The target was a toxin of the BrnT family from Alphaproteobacteria, and the binder was an antibody Fv. All effects on binding described here were estimated from structures that were themselves computed, and none was tested experimentally.

Target sequence: MTFEWDDEKNTSNVAKHGLSFETACRIFEGVVISASDDRFDYGEVRTNSIGAIDGVAIVVVTHTDRNGRIRLISARPAKRKERARYAQALQERAQPG

Starting Fv: VH: QVQLQESGPGLVKPSETLSLTCTVSGFSIDDAEIHWVRQAPGKGLEWLGVINGDGTRFYNTPFTSRLTISVDTSKNQFSLKLSSVTAADTAVYYCARGPYDIIDHWGQGTLVTVSS VL: EIVLTQSPDFQSVTPKEKVTITCRASQSVGKLLHWYQQKPDQSPKLLIKHASLLQSGIPSRFSGSGSGTDFTLTINSLEAEDAATYYCQQSLRYPWTFGQGTKLEIK

Structure prediction before any mutation:
Amino acid sequence: MTFEWDDEKNTSNVAKHGLSFETACRIFEGVVISASDDRFDYGEVRTNSIGAIDGVAIVVVTHTDRNGRIRLISARPAKRKERARYAQALQERAQPG
Amino acid sequence: QVQLQESGPGLVKPSETLSLTCTVSGFSIDDAEIHWVRQAPGKGLEWLGVINGDGTRFYNTPFTSRLTISVDTSKNQFSLKLSSVTAADTAVYYCARGPYDIIDHWGQGTLVTVSS
Amino acid sequence: EIVLTQSPDFQSVTPKEKVTITCRASQSVGKLLHWYQQKPDQSPKLLIKHASLLQSGIPSRFSGSGSGTDFTLTINSLEAEDAATYYCQQSLRYPWTFGQGTKLEIK
Repeated sequence: MTFEWDDEKNTSNVAKHGLSFETACRIFEGVVISASDDRFDYGEVRTNSIGAIDGVAIVVVTHTDRNGRIRLISARPAKRKERARYAQALQERAQPG
Repeated sequence: QVQLQESGPGLVKPSETLSLTCTVSGFSIDDAEIHWVRQAPGKGLEWLGVINGDGTRFYNTPFTSRLTISVDTSKNQFSLKLSSVTAADTAVYYCARGPYDIIDHWGQGTLVTVSS
Repeated sequence: EIVLTQSPDFQSVTPKEKVTITCRASQSVGKLLHWYQQKPDQSPKLLIKHASLLQSGIPSRFSGSGSGTDFTLTINSLEAEDAATYYCQQSLRYPWTFGQGTKLEIK
């Protein structure tokens, strides 16, 4: 799994959220919950993935596929409802059925 | 305005449990992680561990058997307990706000002295 | 664990001079290296985040550079209030680690 991003977007994401794409891409080392981002026509398929950094910080990463690479577009804190969804999804995966 | 304030007894006897509280205001505890860092007199900074608002935590390896970090969201409080203390645990203890990959705000610190 | 080694441990400096402090990581931390200032009897204060991004409210005489394993904090035209201990810190992986500190004093 390989990652790429625009360096200027990474810098602006750090300024806005205190979260670098170097850190954010680490959610893909664990369980992620993903859905299409259909709010706009971006000219490409965008995906929102919720995951954890070292199991502690829950974040949402917006990304797209670029020739088999994961291109990060933005990353932000997960909101309370998103963290609850992530916790529920982890619990469901741990239970048989 | 973001604020963090440590409190607890300044003197703890050897072999007992050091117990501290960090009270926070000016931000939602759902949106940040709280770190505990200590500094022995005249020495550098030592990271102890981290907790999020949901109670998920990670402890630095030397402390995994003695350290407990917890959160009480109804009181905007985080707690640290360190068991079986010795003189080596004498330090200023800080709680600090660390959203994701930085620490951007620090409490004022509280000195804990371990002495008989 | 990622070890951070600062140089020098101590430096006595004259006002208006340029000061350079280095931090070397035992393995690459990308740009996840941050700098803090600690004045006597005070809490640490964030100066530089993500190697080179100046924290809001910090004077522009402070700057940072580097990536990977080699990082530099620069104070361009030192002022008397800059007498403090400076720490680098990595946030790539838990446990987070700090450098041992660099103490600056005014001549």

The site comprised a mostly helical stretch of the target from N10 to E29, a strand-and-loop segment from I53 to V59, and the helical residues R80 and R83. Numbering is sequential along each chain and follows no antibody scheme. Binder residues are marked VH or VL, and all others belong to the target. Each round was compared with the working design, the best variant up to that point.

Round 1 tested VL L32Y in CDR-L1. The starting Fv could not be placed reliably on the target, so the leucine had no assignable partners. Introduced into this design, the swap was predicted to impair binding. The tyrosine variant's placement was also uncertain, leaving no contacts to explain the result.

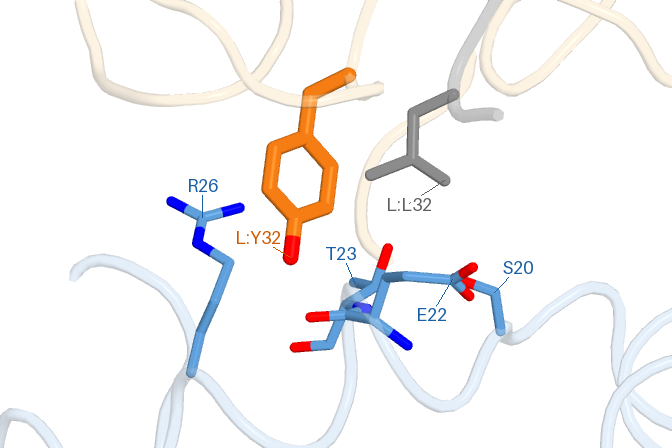
VL L32Y with target S20, E22, T23 and R26, showing the old side chain in gray, the new one in orange and the target residues in blue. The close-ups each come from a single predicted structure, whose polar contacts are dashed; the text goes by what most predictions agree on, which may be fewer bonds.

Round 2 made VH N52I, replacing a CDR-H2 asparagine whose contacts were likewise unknown. Had the binder adopted it, the expected result would have been weaker binding. Isoleucine lacks the amide's capacity for hydrogen bonding, but without a dependable pose the cause remained open.

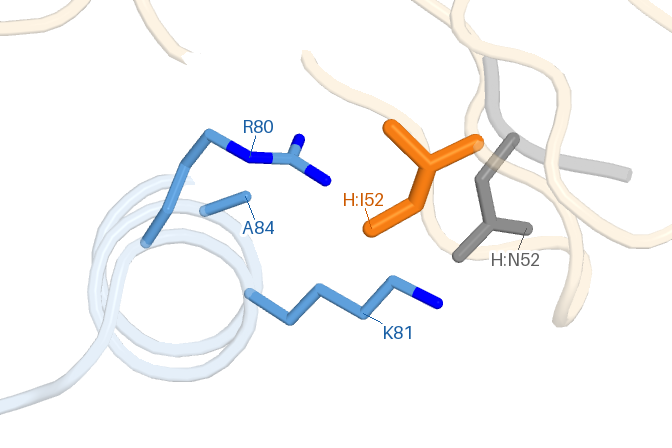
VH N52I with target R80, K81 and A84, the old binder superimposed on the new pose.

Round 3 concerned VH D101N, at a CDR-H3 aspartate with no established partners. It hurt predicted binding. The swap removed a charge while nearly preserving shape, although the modelled complex was too uncertain to show why that might matter.

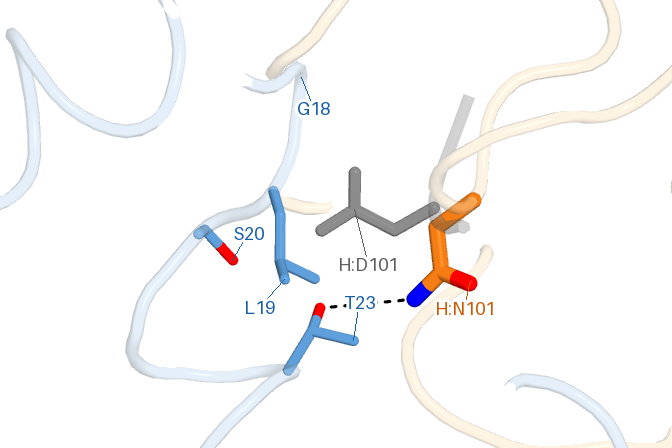
VH D101N with target G18, L19, S20 and T23.

Round 4 combined VH N52Y/VL K49I, the latter in the framework, and neither original residue had defined contacts. Computed binding under the pair was impaired. The pose stayed unresolved, the swaps could not be judged separately, and the starting Fv remained the working design.

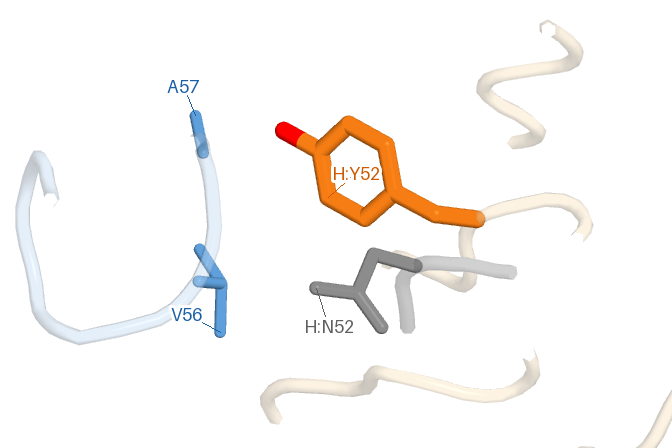
VH N52Y with target V56 and A57.

Round 5 tested VH T56L, at a CDR-H2 threonine whose neighbours on the target were unknown. Placed in the working design, the swap boosted predicted binding and was carried forward. The Fv now took a credible pose, with the leucine lying against G55, V56 and I58. A longer, wholly nonpolar side chain probably suited this hydrophobic patch better than a short one bearing a hydroxyl.

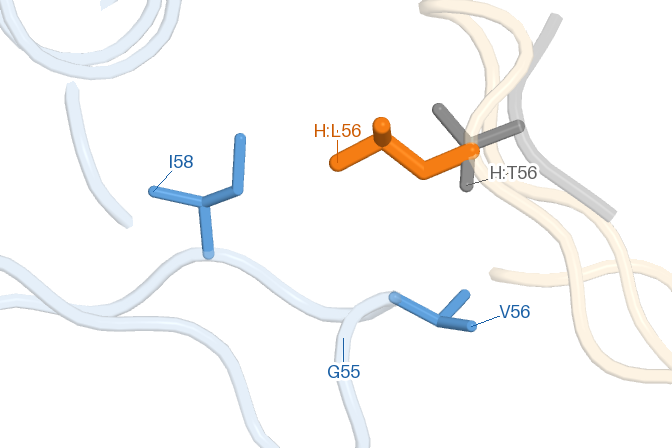
VH T56L with target G55, V56 and I58.

Round 6 made VL L92W in CDR-L3, where the leucine's backbone formed a hydrogen bond with R26. Adopting it would have brought no appreciable change in expected binding, and leucine was retained. Tryptophan made the same bond, presumably because a main-chain interaction depends little on the side chain.

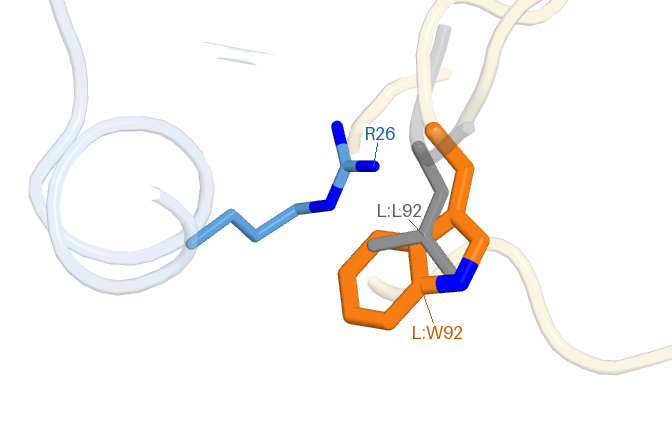
VL L92W with target R26.

Round 7 turned to VL Y94N, whose tyrosine rested against target D54 and V56 and bonded to D54 through its backbone. Predicted binding hardly changed, and the swap was not kept. Asparagine preserved only the packing against D54, which suggested that the tyrosine's other contacts contributed little.

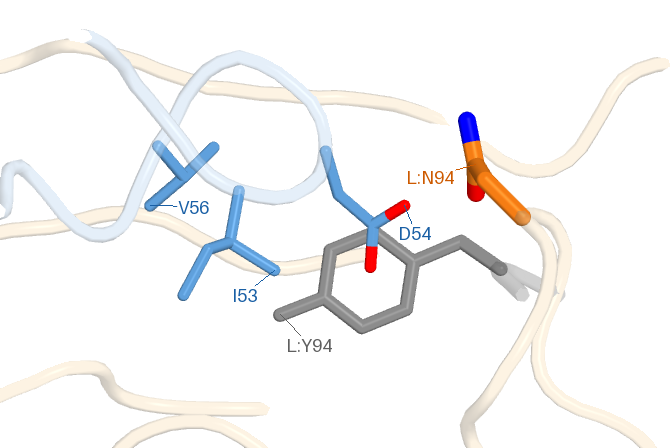
VL Y94N with target I53, D54 and V56.

Round 8 introduced VL L32V, shortening a leucine that now lay against E22. Modelled binding under this swap was greatly improved, and it entered the working design. Valine still touched E22, and the changes appeared elsewhere. VH Y100 gained a hydrogen bond to the I58 backbone, VH D101 formed a main-chain hydrogen bond with the backbone of G18, and VH I102 settled against G18. Packing of VH D30 on R83 and of VH E33 on A57 was lost. The smaller residue may have let CDR-H3 sit closer to the target, a reading consistent with the poor showing of tyrosine here.

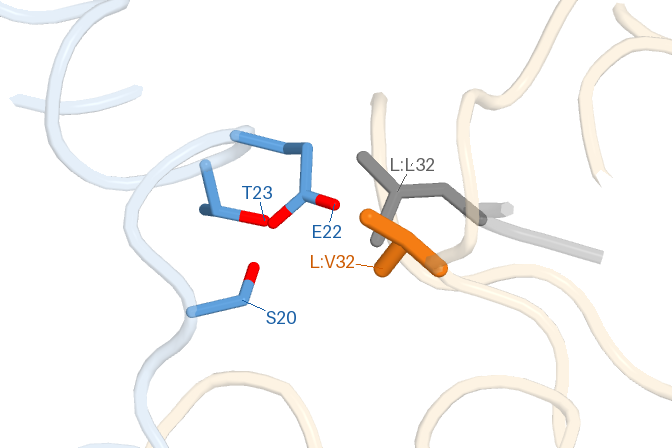
VL L32V with target S20, E22 and T23.

Round 9 tested VH F58V in CDR-H2, where phenylalanine only grazed target D54 and V56. In the working design, the swap weakened predicted binding, and it was dropped. Valine packed against V56, but VH L56 lost its contact with I58, so the cost may have arisen through that neighbouring leucine.

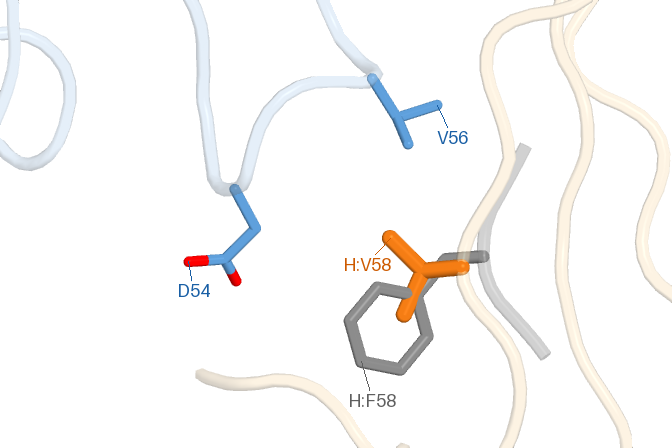
VH F58V with target D54 and V56.

Round 10 combined VH D30T/Y100F. The CDR-H1 aspartate formed a salt bridge with R80 and a backbone hydrogen bond to R83, while the tyrosine contacted L19, A57, V59 and P77 and bonded to the I58 backbone. Had the binder taken on both, computed binding would have been much the same, so neither was kept. Threonine retained the R83 bond and phenylalanine the nonpolar contacts. The salt bridge, the I58 bond and the packing of VH D54 on R83 disappeared, while VH L56 regained a contact with G55. The lost polar interactions seemed dispensable, although the swaps could have offset each other.

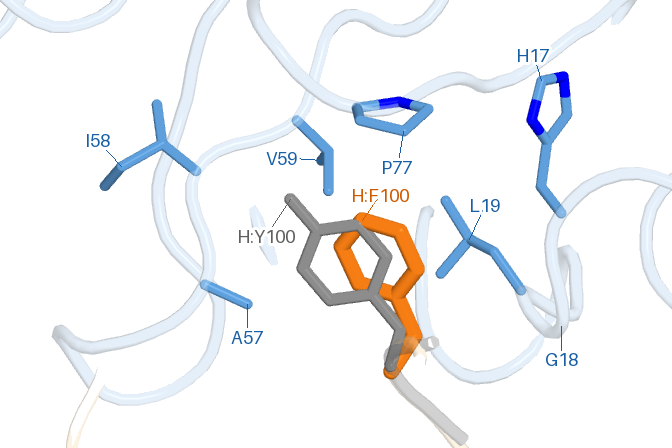
VH Y100F with target L19, A57, I58, V59 and P77.

Round 11 examined VH L56T/VL V32I, where the leucine touched V56 and I58 and the valine touched E22. The pair hurt predicted binding severely and was rejected. Threonine reached only V56, and isoleucine stayed against E22. VH Y100 lost its I58 bond, VH I102 its contact with G18, and VH D54 its packing on R83. Poorer coverage of the hydrophobic patch and renewed bulk in CDR-L1 plausibly both contributed, but their shares could not be separated.

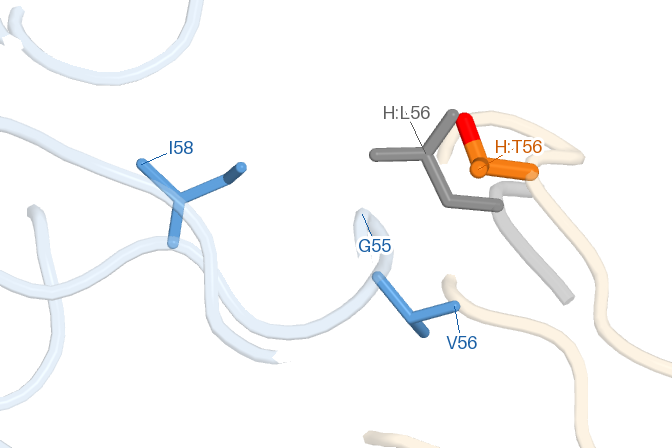
VH L56T with target G55, V56 and I58.

Round 12 made VH D30S alone, again replacing the aspartate that engaged R80 and R83. Expected binding under this swap was preserved, and the working design stood. Serine kept the backbone bond to R83 without the salt bridge to R80. That ion pair apparently added little, as is common where water competes for the charges.

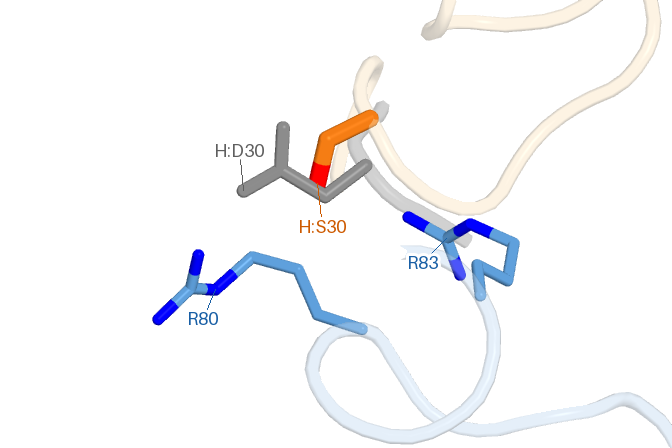
VH D30S with target R80 and R83.

Round 13 paired VH D101E/VL V32A. The aspartate shared a main-chain hydrogen bond with G18, bonded to T23 and to both the side chain and backbone of S20, and packed against T23; the valine touched E22. Introduced together, the swaps left predicted binding about level and were not retained. Glutamate kept the S20 and T23 interactions and reached L19 but lost the G18 bond, while alanine merely brushed T23. VH Y100 lost its I58 bond and V59 contact, and VH I102 parted from G18. The contacts did not explain why these losses cost so little.

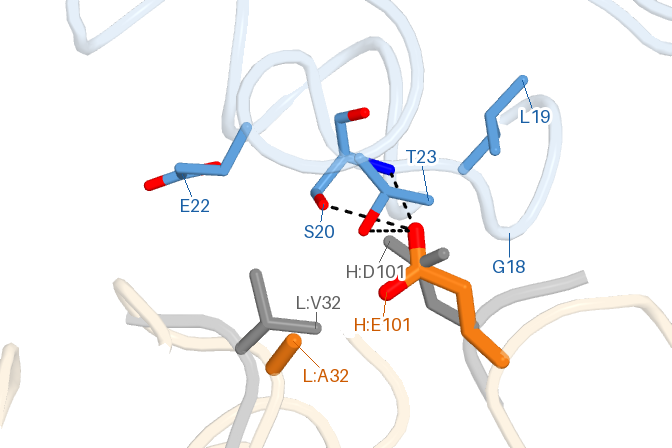
VH D101E/VL V32A with target G18, L19, S20, E22 and T23.

Round 14 combined VH Y100V/I102F. The tyrosine lay against L19, A57, V59 and P77 and bonded to the I58 backbone, and the isoleucine rested on G18. Taking on both was predicted to improve binding, and they were carried forward. Valine packed against only L19 and A57 but gained a main-chain hydrogen bond with G18, and phenylalanine lay on that same glycine. VH D101 added packing against S20, and VH L56 against G55. The smaller residue may have drawn the backbones together while the flat ring covered the surface that glycine leaves exposed, but neither swap was tested alone.

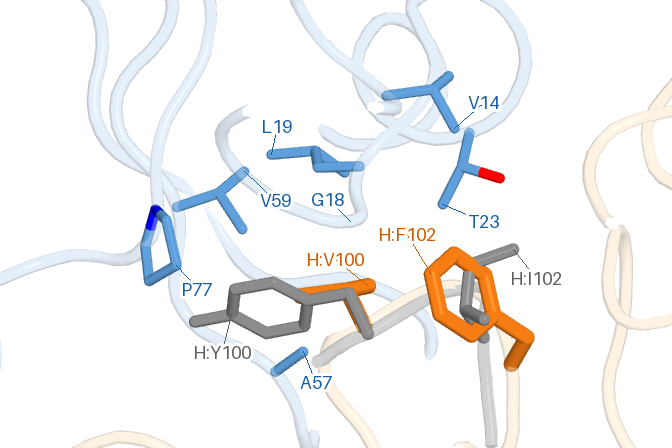
VH Y100V/I102F with target G18, L19, A57, V59 and P77.

Round 15 considered VH E33W in CDR-H1, where glutamate made only glancing contact with V56 and A57. It made little difference to computed binding and was set aside. Tryptophan bonded to the V56 backbone and packed against A57 and P77, and VL K31 gained a backbone bond to E22. These gains may have been cancelled as VH D54 lost its packing on R83 and VL Y94 its bond to target D54.

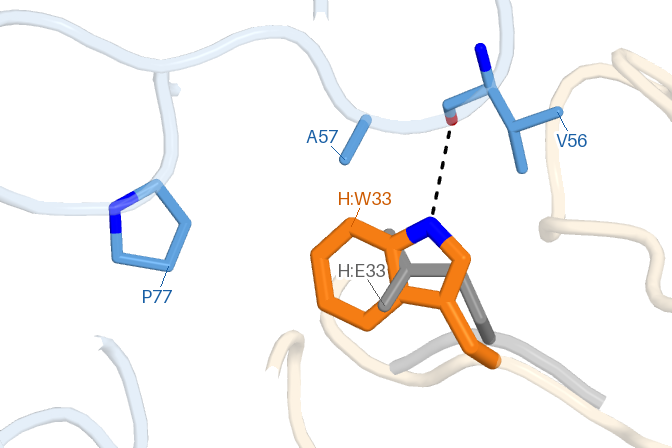
VH E33W with target V56, A57 and P77.

Round 16 made VH F58Q, at the phenylalanine that skimmed target D54 and V56. Modelled binding under this swap was maintained, and phenylalanine stayed. Glutamine touched V56 and bonded to the backbone of target D54, while VL Y94 lost its bond to that residue and VL K31 gained one to E22. Unlike valine, glutamine left the VH L56 contacts intact, suggesting that reach mattered more here than aromaticity.

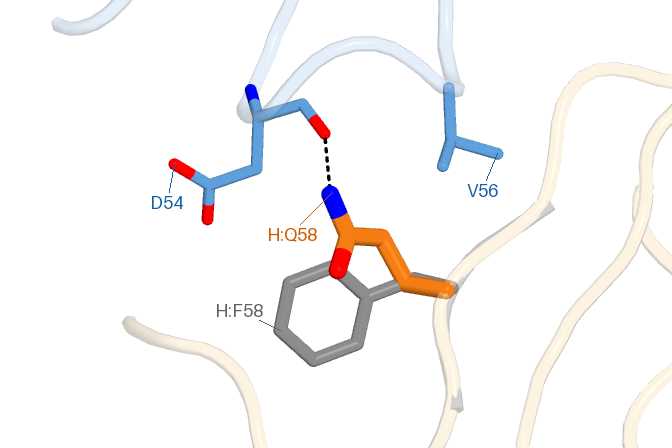
VH F58Q with target D54 and V56.

Round 17 tested VL R93L in CDR-L3, where arginine formed a salt bridge with E29 but also lay against the similarly charged R26. Swapped into the working design, leucine did not appreciably alter predicted binding and was not kept. It still touched R26, and relief of the repulsion may have balanced the lost salt bridge. VL K31 again bonded to E22, while VL L92 lost packing on R26 and VL Y94 its bond to target D54.

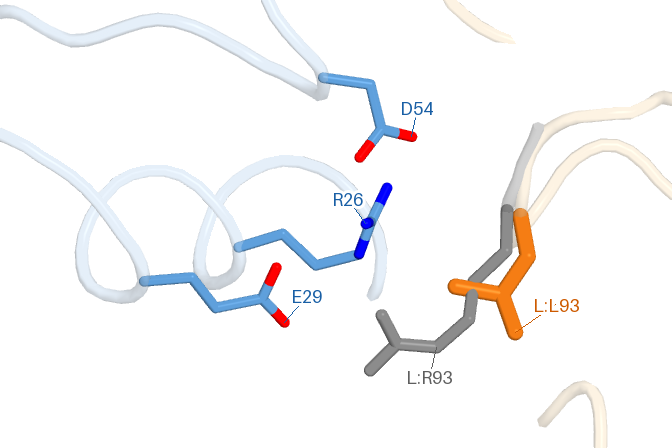
VL R93L with target R26, E29 and D54.

The best design overall was that of round 14, carrying VH T56L/Y100V/I102F and VL L32V. Its predicted binding was far better than that of the starting Fv, and its interface was modelled with confidence.

Final Fv: VH: QVQLQESGPGLVKPSETLSLTCTVSGFSIDDAEIHWVRQAPGKGLEWLGVINGDGLRFYNTPFTSRLTISVDTSKNQFSLKLSSVTAADTAVYYCARGPVDFIDHWGQGTLVTVSS VL: EIVLTQSPDFQSVTPKEKVTITCRASQSVGKVLHWYQQKPDQSPKLLIKHASLLQSGIPSRFSGSGSGTDFTLTINSLEAEDAATYYCQQSLRYPWTFGQGTKLEIK

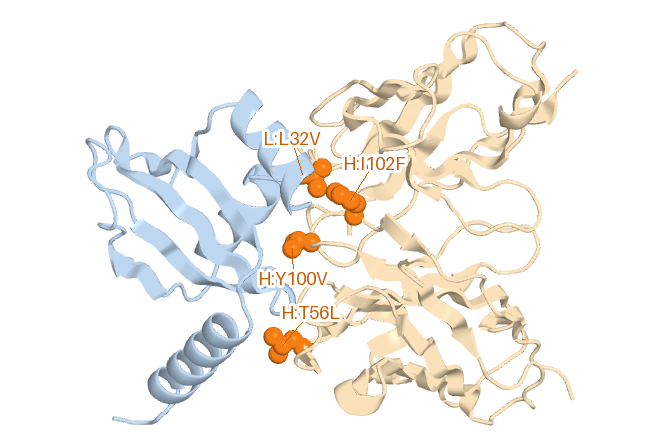
The whole final complex, with the target in pale blue, the binder in pale orange and the side chains that differ from the start as orange spheres.

Taken together, the predictions favored a nonpolar side chain such as leucine at VH 56, long enough to cover G55, V56 and I58, and a compact one such as valine at VL 32, beside E22. In CDR-H3 they favored valine at VH 100 together with phenylalanine at VH 102, both close to G18. Between these, an acidic residue at VH 101 bonded to S20 and T23. Around this core, VH N52 bonded to the V56 backbone, VH D54 paired with R83, VL H50 bonded to E22, and VL L53 lay against T11 and V14.

The predictions disfavored threonine at VH 56, leucine or tyrosine at VL 32, and valine at VH 58. Isoleucine at VH 52 and asparagine at VH 101 also fared worse, though only in designs with uncertain poses. The swaps tried at VH 30, VH 33 and VL 92 to 94 were tolerated without benefit, so the models appeared to reward a close fit at the G18 loop and the hydrophobic patch more than the salt bridges to R80 and E29.